Student: What surface does the binder cover on this target, a glycosyltransferase family 2 protein from Dialister?

The target sequence: MLISVIVPVYNVEKYLRRCVESIMSQTYKEIEILLIDDGSTDDSGRICDDLAIKDRRIHVFHKENGGVSSARNLGIERACGDYICFVDSDDWIDIDYFESAMPILKEAHPTLLMNNYMKDDGDGHRFCKFPPSPTLYLGEEEAFYEMVNGSHLGWEPIASFYEAIGCKRIKFDSHIVFGEDLLFRFPELQ

The starting minibinder, 90 residues long: PVSREELRRALRELERELRRIMREFGRSEEEFIGMFGMMASYVALYAQGFPIRKLIILQGDIRLEVEIDPDDTPEDVVDKMLRELRKALQ

Modelled complex:
């Protein structure tokens, strides 16, 4: 079972190596890594090319800037895997993230698997790998406002596993600007 | 396509009811935030017409399996997810 890992890249030179190296080091090896450079003006594009020299599973595509949705759609178009996984270029994943998902993908064959990978610290305390947001400590209405504006809640289902056939039938809308588009849907939050 | 008001109503219901359920079962605020982010993201994808028939959500010891009907409204989807969550937490 091949997983296509799509990484949209735009001006993330400080974080990109950590992100991609966390994918390269996965214990599950049957992956392809699609780095979609969305017209970066910093060293991100060069870093993509350097990483591709190190690992033959990495494929780099350079395009003119069109926003994250356009980069994701190009990745979907070029993907050859059975499942598609999106990883943000400023994030990272645990070494066993794909391997831990394999039994579920093979057993249940979900159209979509969303995984907020949780680890116990051995004392019964838990923590999330899905991007934590300190702003959600502010209360119920502030949490909803942050979700609508998309700054800290992980509004996008990052590191989720999409069945490729279904995913290829739908294109992410390149005209939806995160936050601003939702503000048109929730005008009372302006 | 789902109306703006219908989506808003579904997301408001999700936030309110999910918080209540998570508190009832002693789950942390961080666990609520993660689960809400995943469920809200899915509702937004569903509202855009993403053809999802079987949704699986994982967080820690929580595994949700939700079967989605093509005719479900966003509120129907929210109700299904919350029902499955309550089963998983019991």
């Amino acid at each position: 079972m091949l997983i296509s890992v799509i990484v949209p890249v735009y001006n993330v030179e400080k974080y990109l190596r950590r992100c991609v190296e966390s994918i390269m080091s996965q214990t599950y090896k049957e992956i392809e890594i699609l780095l979609i450079d969305d017209g970066s003006t910093d060293d991100s594009g060069r870093i993509c090319d350097d990483l591709a020299i190190k690992d033959r599973r990495i494929h780099v595509f350079h395009k003119e800037n069109g926003g994250v949705s356009s980069a994701r759609n190009l990745g979907i178009e070029r993907a050859c895997g059975d499942y598609i996984c999106f990883v943000d270029s400023d994030d990272w994943i645990d070494i066993d993230y794909f391997e831990s998902a394999m039994p579920i993908l093979k057993e249940a064959h979900p159209t979509l698997l969303m995984n907020n990978y949780m680890k116990d610290d051995g004392d019964g305390h838990r923590f999330c790998k899905f991007p934590p947001s300190p702003t959600l400590y502010l209360g119920e209405e502030e949490a909803f406002y942050e979700m609508v504006n998309g700054s800290h809640l992980g509004w996008e289902p990052i590191a989720s596993f999409y069945e490729a056939i279904g995913c290829k039938r739908i294109k992410f809308d390149s005209h939806i600007v995160f936050g601003e588009d939702l503000l048109f849907r929730f005008p009372e939050l302006q | 396509p789902v109306s703006r008001e219908e989506l808003r109503r579904a997301l408001r219901e999700l936030e309110r009811e999910l918080r209540r359920i998570m508190r009832e079962f002693g789950r942390s605020e961080e666990e609520f935030i993660g689960m809400f982010g995943m469920m809200a993201s899915y509702v937004a994808l569903y509202a855009q017409g993403f053809p999802i028939r079987k949704l699986i959500i994982l967080q820690g010891d929580i595994r949700l399996e939700v079967e989605i009907d093509p005719d479900d409204t966003p509120e129907d989807v929210v109700d299904k997810m919350l029902r499955e969550l309550r089963k998983a937490l019991q």

Tutor: The site spans a target strand from L112 to N115, helical residues such as F144, M147 and V148, and loops bearing W155 and F186. All the structures and binding effects here come from computation, not measurement.

Student: The first design changes the binder's M to L at position 38 and P to F at position 51. What happens?

Tutor: M38 is in helix 2 and P51 in a loop. The start has no reliable placement on the target, so none of its contacts are known. Computed binding goes down, and with this design also unplaced, the cause is unclear.

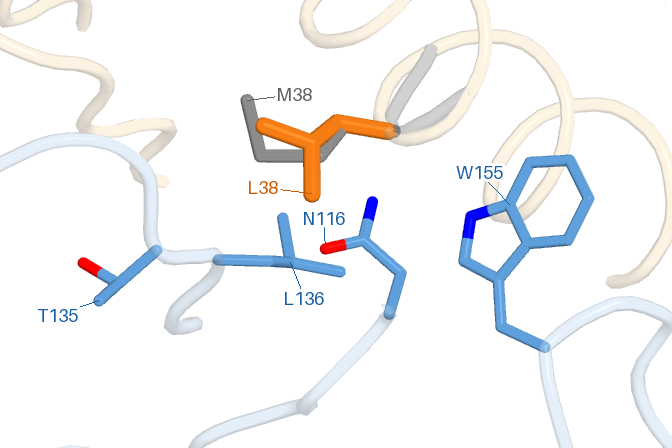
M to L at position 38 near target N116 and W155, with the old binder overlaid on the new pose (old side chain gray, new orange, target blue). The close-ups each come from a single predicted structure, whose polar contacts are dashed; a bond that most other predictions lack is treated as absent in the text.

Student: What about F to A at position 50 and R to D at position 53, both in a loop?

Tutor: The predicted effect is negative. A ring is lost and a charge reversed, but no dependable pose shows which matters.

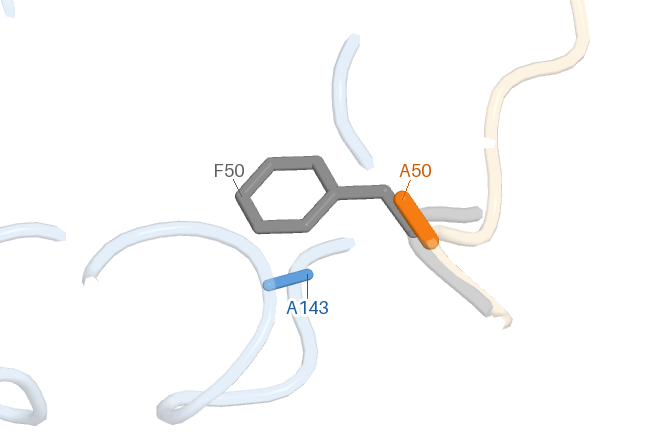
F to A at position 50 near target A143, with the old binder overlaid on the new pose.

Student: And R to M at position 8, in helix 1, with L to V at position 58, in strand 1?

Tutor: Predicted binding is about the same, and the placement stays uncertain. The start remains the incumbent, the best design so far.

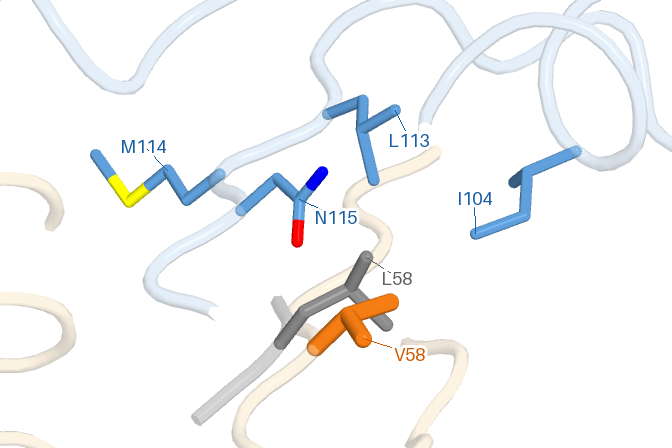
L to V at position 58, with target I104, L113, M114 and N115.

Student: How about G to Y at position 49, in a loop, and K to F at position 54, in strand 1?

Tutor: These substitutions are expected to hurt. The added aromatic rings have no trustworthy contacts to explain why.

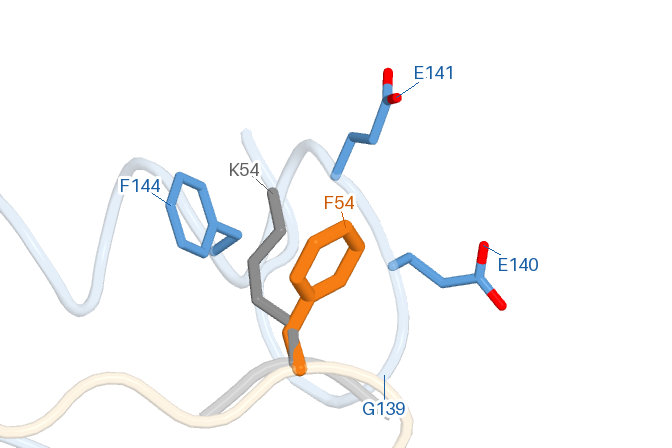
K to F at position 54 near target E140 and F144, with the old binder overlaid on the new pose.

Student: What of L to I at position 58 with R to Y at position 63, in strand 2?

Tutor: Computed binding holds roughly level, so neither is kept. Contacts do emerge, though. Binder I58 rests against target I104, L113 and N115 and forms backbone hydrogen bonds with M114 and N116, as paired strands do. Binder Y63 only grazes I104 and A108.

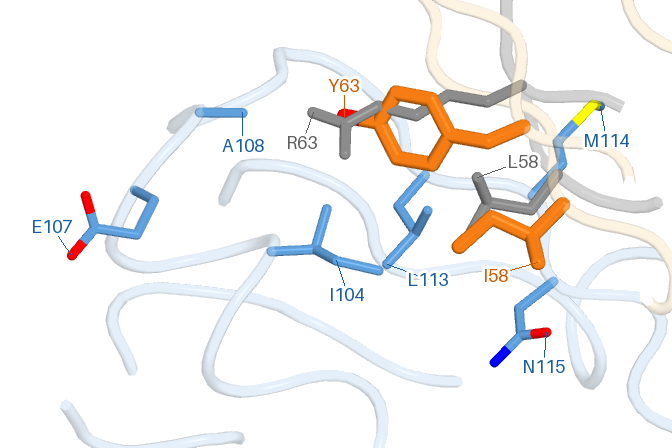
L to I at position 58 and R to Y at position 63, with target I104, A108 and L113.

Student: And G to L at position 37, in helix 2, with Q to L at position 59, in strand 1?

Tutor: That pair is predicted to weaken binding. The binder has no settled position, so the reason stays open.

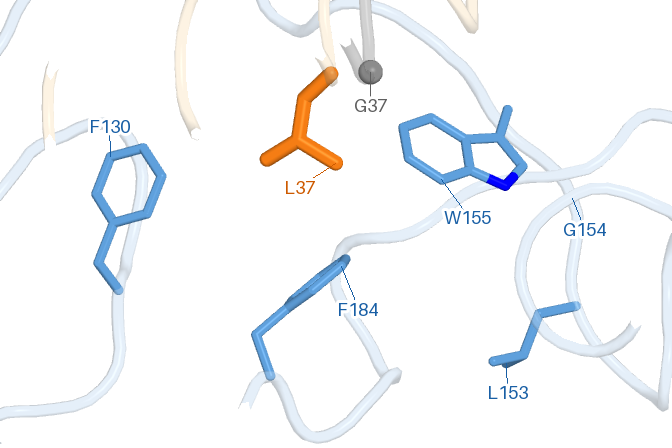
G to L at position 37, with target F130, L153 and W155.

Student: What about R to P at position 8 and E to K at position 29, in helices 1 and 2?

Tutor: The predicted effect is neutral. Proline usually disrupts helices, but with neither design reliably docked, this says little about what the position tolerates.

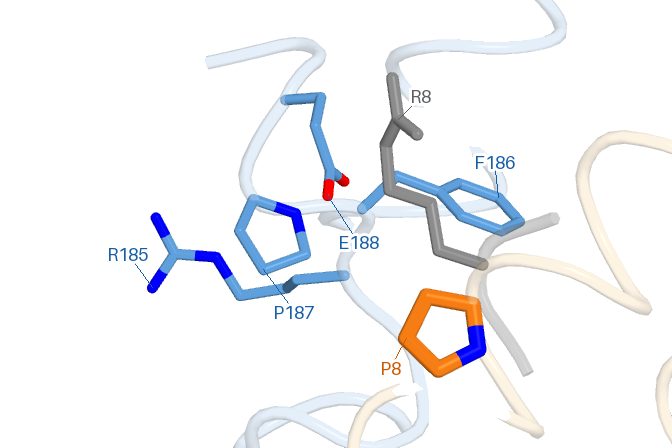
R to P at position 8, with target R185, F186 and E188.

Student: Still from the start, what follows from Y to S at position 42, in helix 2, and L to I at position 58?

Tutor: Predicted binding is far stronger, and this becomes the incumbent. Binder I58 nestles against target I104 and L113, its backbone pairing with M114 and N116, while S42 just brushes L112 and M114. Removing the bulky tyrosine may let the helix settle beside the target strand. That would fit the earlier neutral result with I58, though the serine is never tested alone.

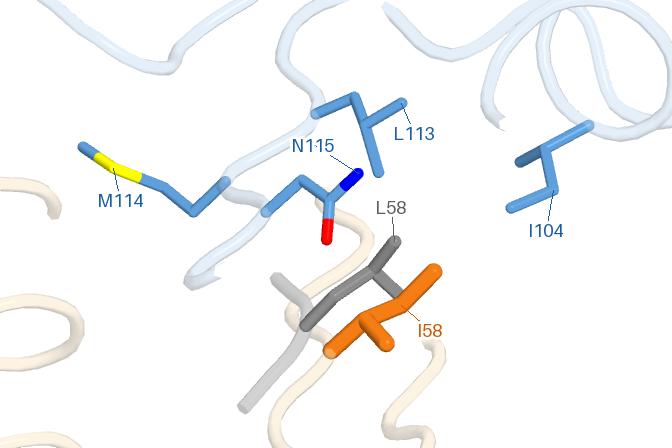
L to I at position 58, with target I104, L113, M114 and N115.

Student: On that incumbent, what about P to S at position 1, R to M at position 8 and S to E at position 41?

Tutor: Beforehand, terminal P1 has no lasting contact, R8 forms a salt bridge with target E141, and S41, in helix 2, touches M114 and hydrogen-bonds to W155. Computed binding goes up, and all three carry forward.

The binder shifts, and its F50 leaves target L112. S1 stays free, M8 lies against F144, V148 and F186, and E41 keeps M114 while hydrogen-bonding to the backbone of G154 and E156. Methionine plausibly suits that hydrophobic patch, but it brought no gain in the earlier undocked design, and the credit here can't be divided.

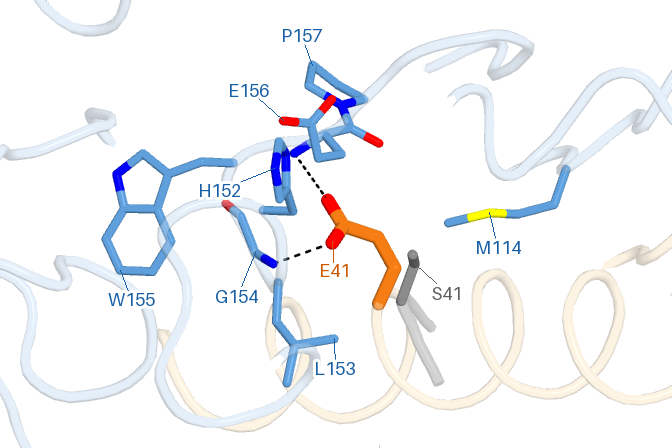
S to E at position 41, with target M114, G154, W155 and E156.

Student: How do R to M at position 19 and I to V at position 52 fare?

Tutor: R19, in helix 1, has no stable partner, and loop residue I52 leans on target L112. The substitutions are expected to hurt. M19 finds no partner either, and V52 still meets L112. Perhaps the smaller valine covers it less well, but the contacts don't settle that.

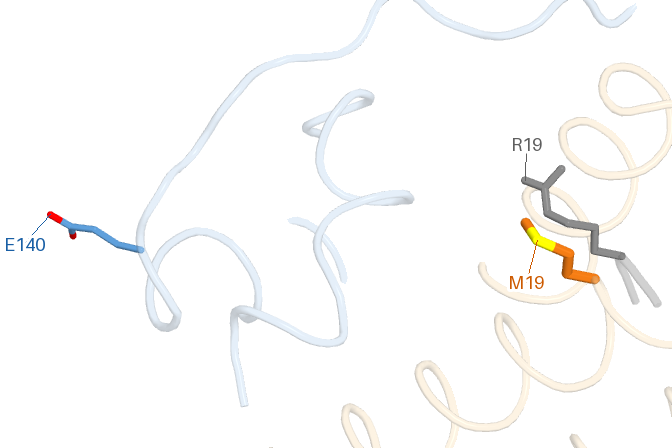
R to M at position 19, with target E140.

Student: And R to E at position 19 with F to Q at position 36?

Tutor: R19 is unengaged, while F36, in helix 2, sits against target M147. Predicted binding hardly changes, so the incumbent stays. E19 is unengaged too, and Q36 only skims L136 and L138. The pose moves and binder E15 gains a hydrogen bond to the L138 backbone, possibly offsetting the lost packing.

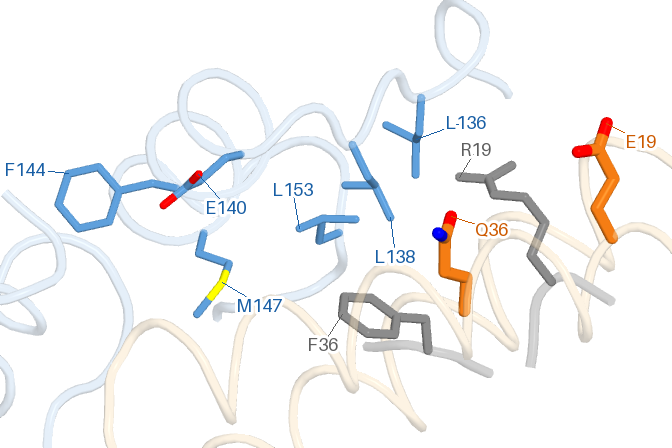
F to Q at position 36 and R to E at position 19, with target L136, L138, E140 and M147.

Student: What about L to M at position 7, R to N at position 19 and E to Y at position 41?

Tutor: Neither L7 nor R19, both in helix 1, holds a contact; E41 has M114 and its bonds to the target backbone. The predicted effect is about nil, and none is kept.

In a shifted pose, M7 reaches target Y145, N19 stays free, and binder I33 gains P134. Y41 lies against M114, W155 and E156 and hydrogen-bonds to Y162. This looks like an even exchange of interactions.

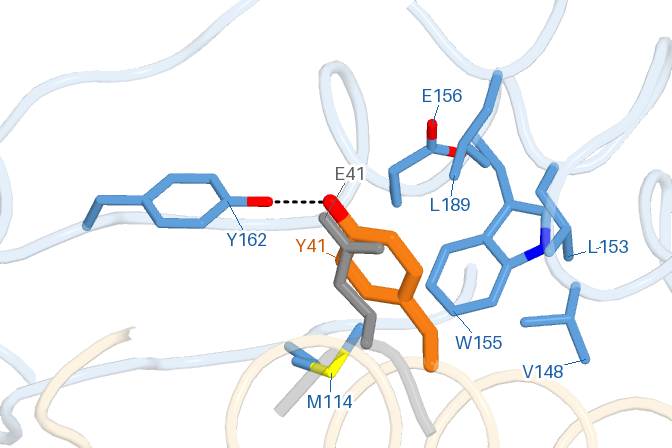
E to Y at position 41, with target M114, W155, E156 and Y162.

Student: And R to E at position 4 with E to D at position 67?

Tutor: R4, in helix 1, lies against target R185, while E67, in strand 2, makes no regular contact. The pair is predicted to strengthen binding and joins the incumbent.

Neither new residue holds on to the target. Elsewhere, binder R12 gains a hydrogen bond to Y145 and E15 meets M147, while K54 loses a bond to the A108 backbone. Relieving repulsion between two arginines is a reasonable guess, though the substitutions aren't separated.

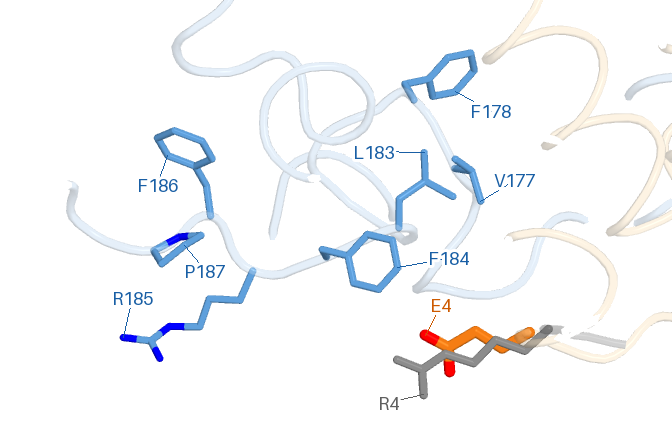
R to E at position 4, with target F184, R185 and F186.

Student: What comes of E to F at position 15, E to A at position 30 and G to V at position 49?

Tutor: E15, in helix 1, touches target F144 and M147; E30, in helix 2, has no consistent partner; G49 grazes I170. Computed binding stays about where it is, and the incumbent stands.

The pose shifts, with F15 adding E140 and A143, A30 meeting P132, and V49 pressing on I170. Binder M8 and F50 pick up V148 and L112, respectively. Why the extra packing brings no gain is unexplained.

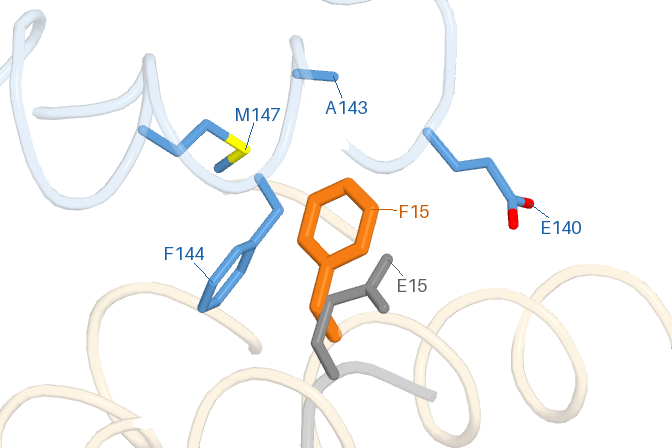
E to F at position 15, with target E140, A143, F144 and M147.

Student: How about I to L at position 52, L to V at position 55 and D to N at position 79?

Tutor: I52 and strand 1's L55 both rest on target L112, and D79, in helix 3, has no persistent contact. The predicted effect is positive, so all three are kept.

L52 and V55 still meet L112, and N79 stays free. Binder L7 gains F186, I58 loses I104, and E4 comes against E188 despite their like charges. The reshaped pair may fit around L112 better, but no single substitution can claim the gain.

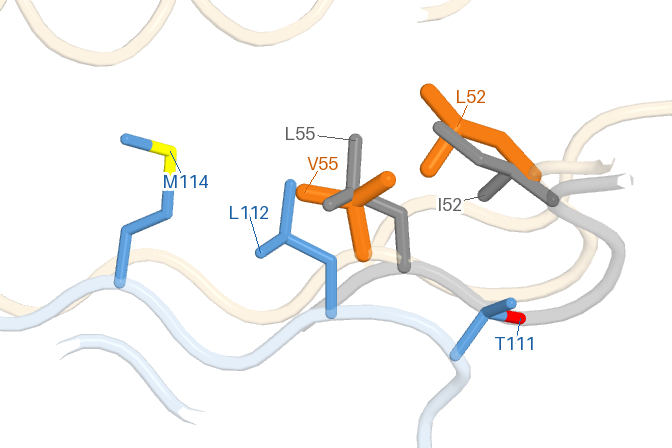
I to L at position 52 and L to V at position 55, with target T111, L112 and M114.

Student: And I to E at position 33 with K to S at position 54?

Tutor: I33, in helix 2, contacts target S133 and W155. K54 lies along A108 and P110, its backbone bonded to T111 and L112. Predicted binding is weaker.

E33 touches P132 and hydrogen-bonds to the S133 backbone, but leaves W155. S54 keeps the backbone pairing and adds a bond to T111, but loses A108 and P110. Binder M38 gains F130, while R12 loses its bond to Y145 and E29 lets go of S133. The new hydrogen bonds probably fail to repay the lost packing and bonds.

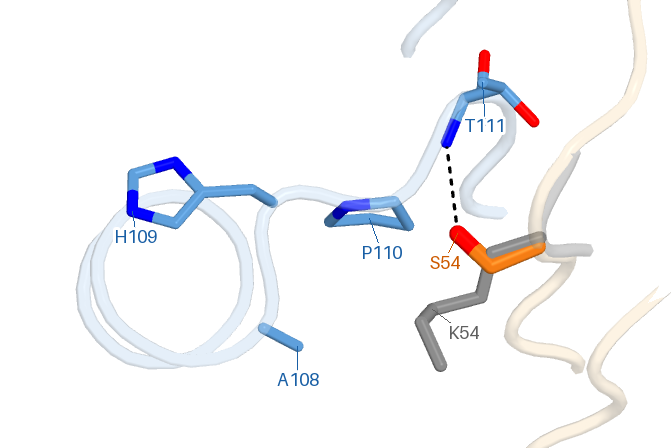
K to S at position 54, with target A108, H109, P110 and T111.

Student: Which design is best overall?

Tutor: The incumbent that gained L52, V55 and N79, which also carries S1, E4, M8, E41, S42, I58 and D67. Its predicted binding is far stronger than the start's, and its modelled interface is confident.

Its sequence: SVSEEELMRALRELERELRRIMREFGRSEEEFIGMFGMMAESVALYAQGFPLRKVIIIQGDIRLEVDIDPDDTPEDVVNKMLRELRKALQ

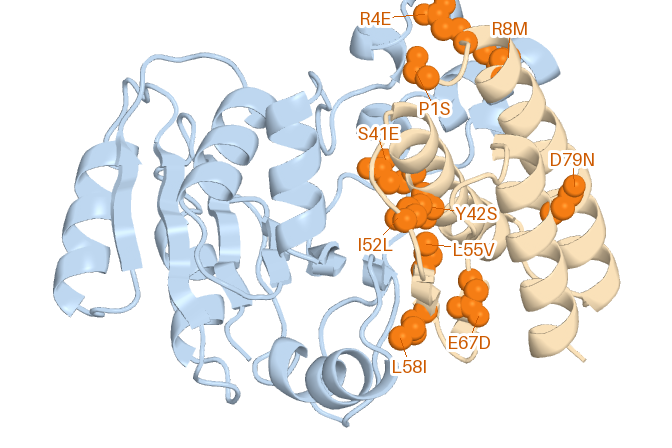
The whole final complex, target pale blue and binder pale orange, with side chains that differ from the start as orange spheres.

Student: So what does this target want from a binder?

Tutor: The predictions favor a binder strand whose positions 54, 56 and 58 pair with the target backbone from T111 to N116. Around it they favor aliphatic side chains, with L52 and V55 on target L112 and I56 and I58 on L113, alongside a small residue at 42 and a long one at 54.

They also favor hydrophobic cover from the helices: binder M8, L11 and F36 over target F144, M147 and V148, L7 on F186, and I33 on W155. In the loop, binder F50 lies against Y162 and I170.

They argue against pairing glutamate at 33 with serine at 54, and more tentatively against valine at 52 or arginine at 4 beside target R185. Since the substitutions come in groups, these preferences are inferences, and extra contacts alone do not reliably raise computed binding.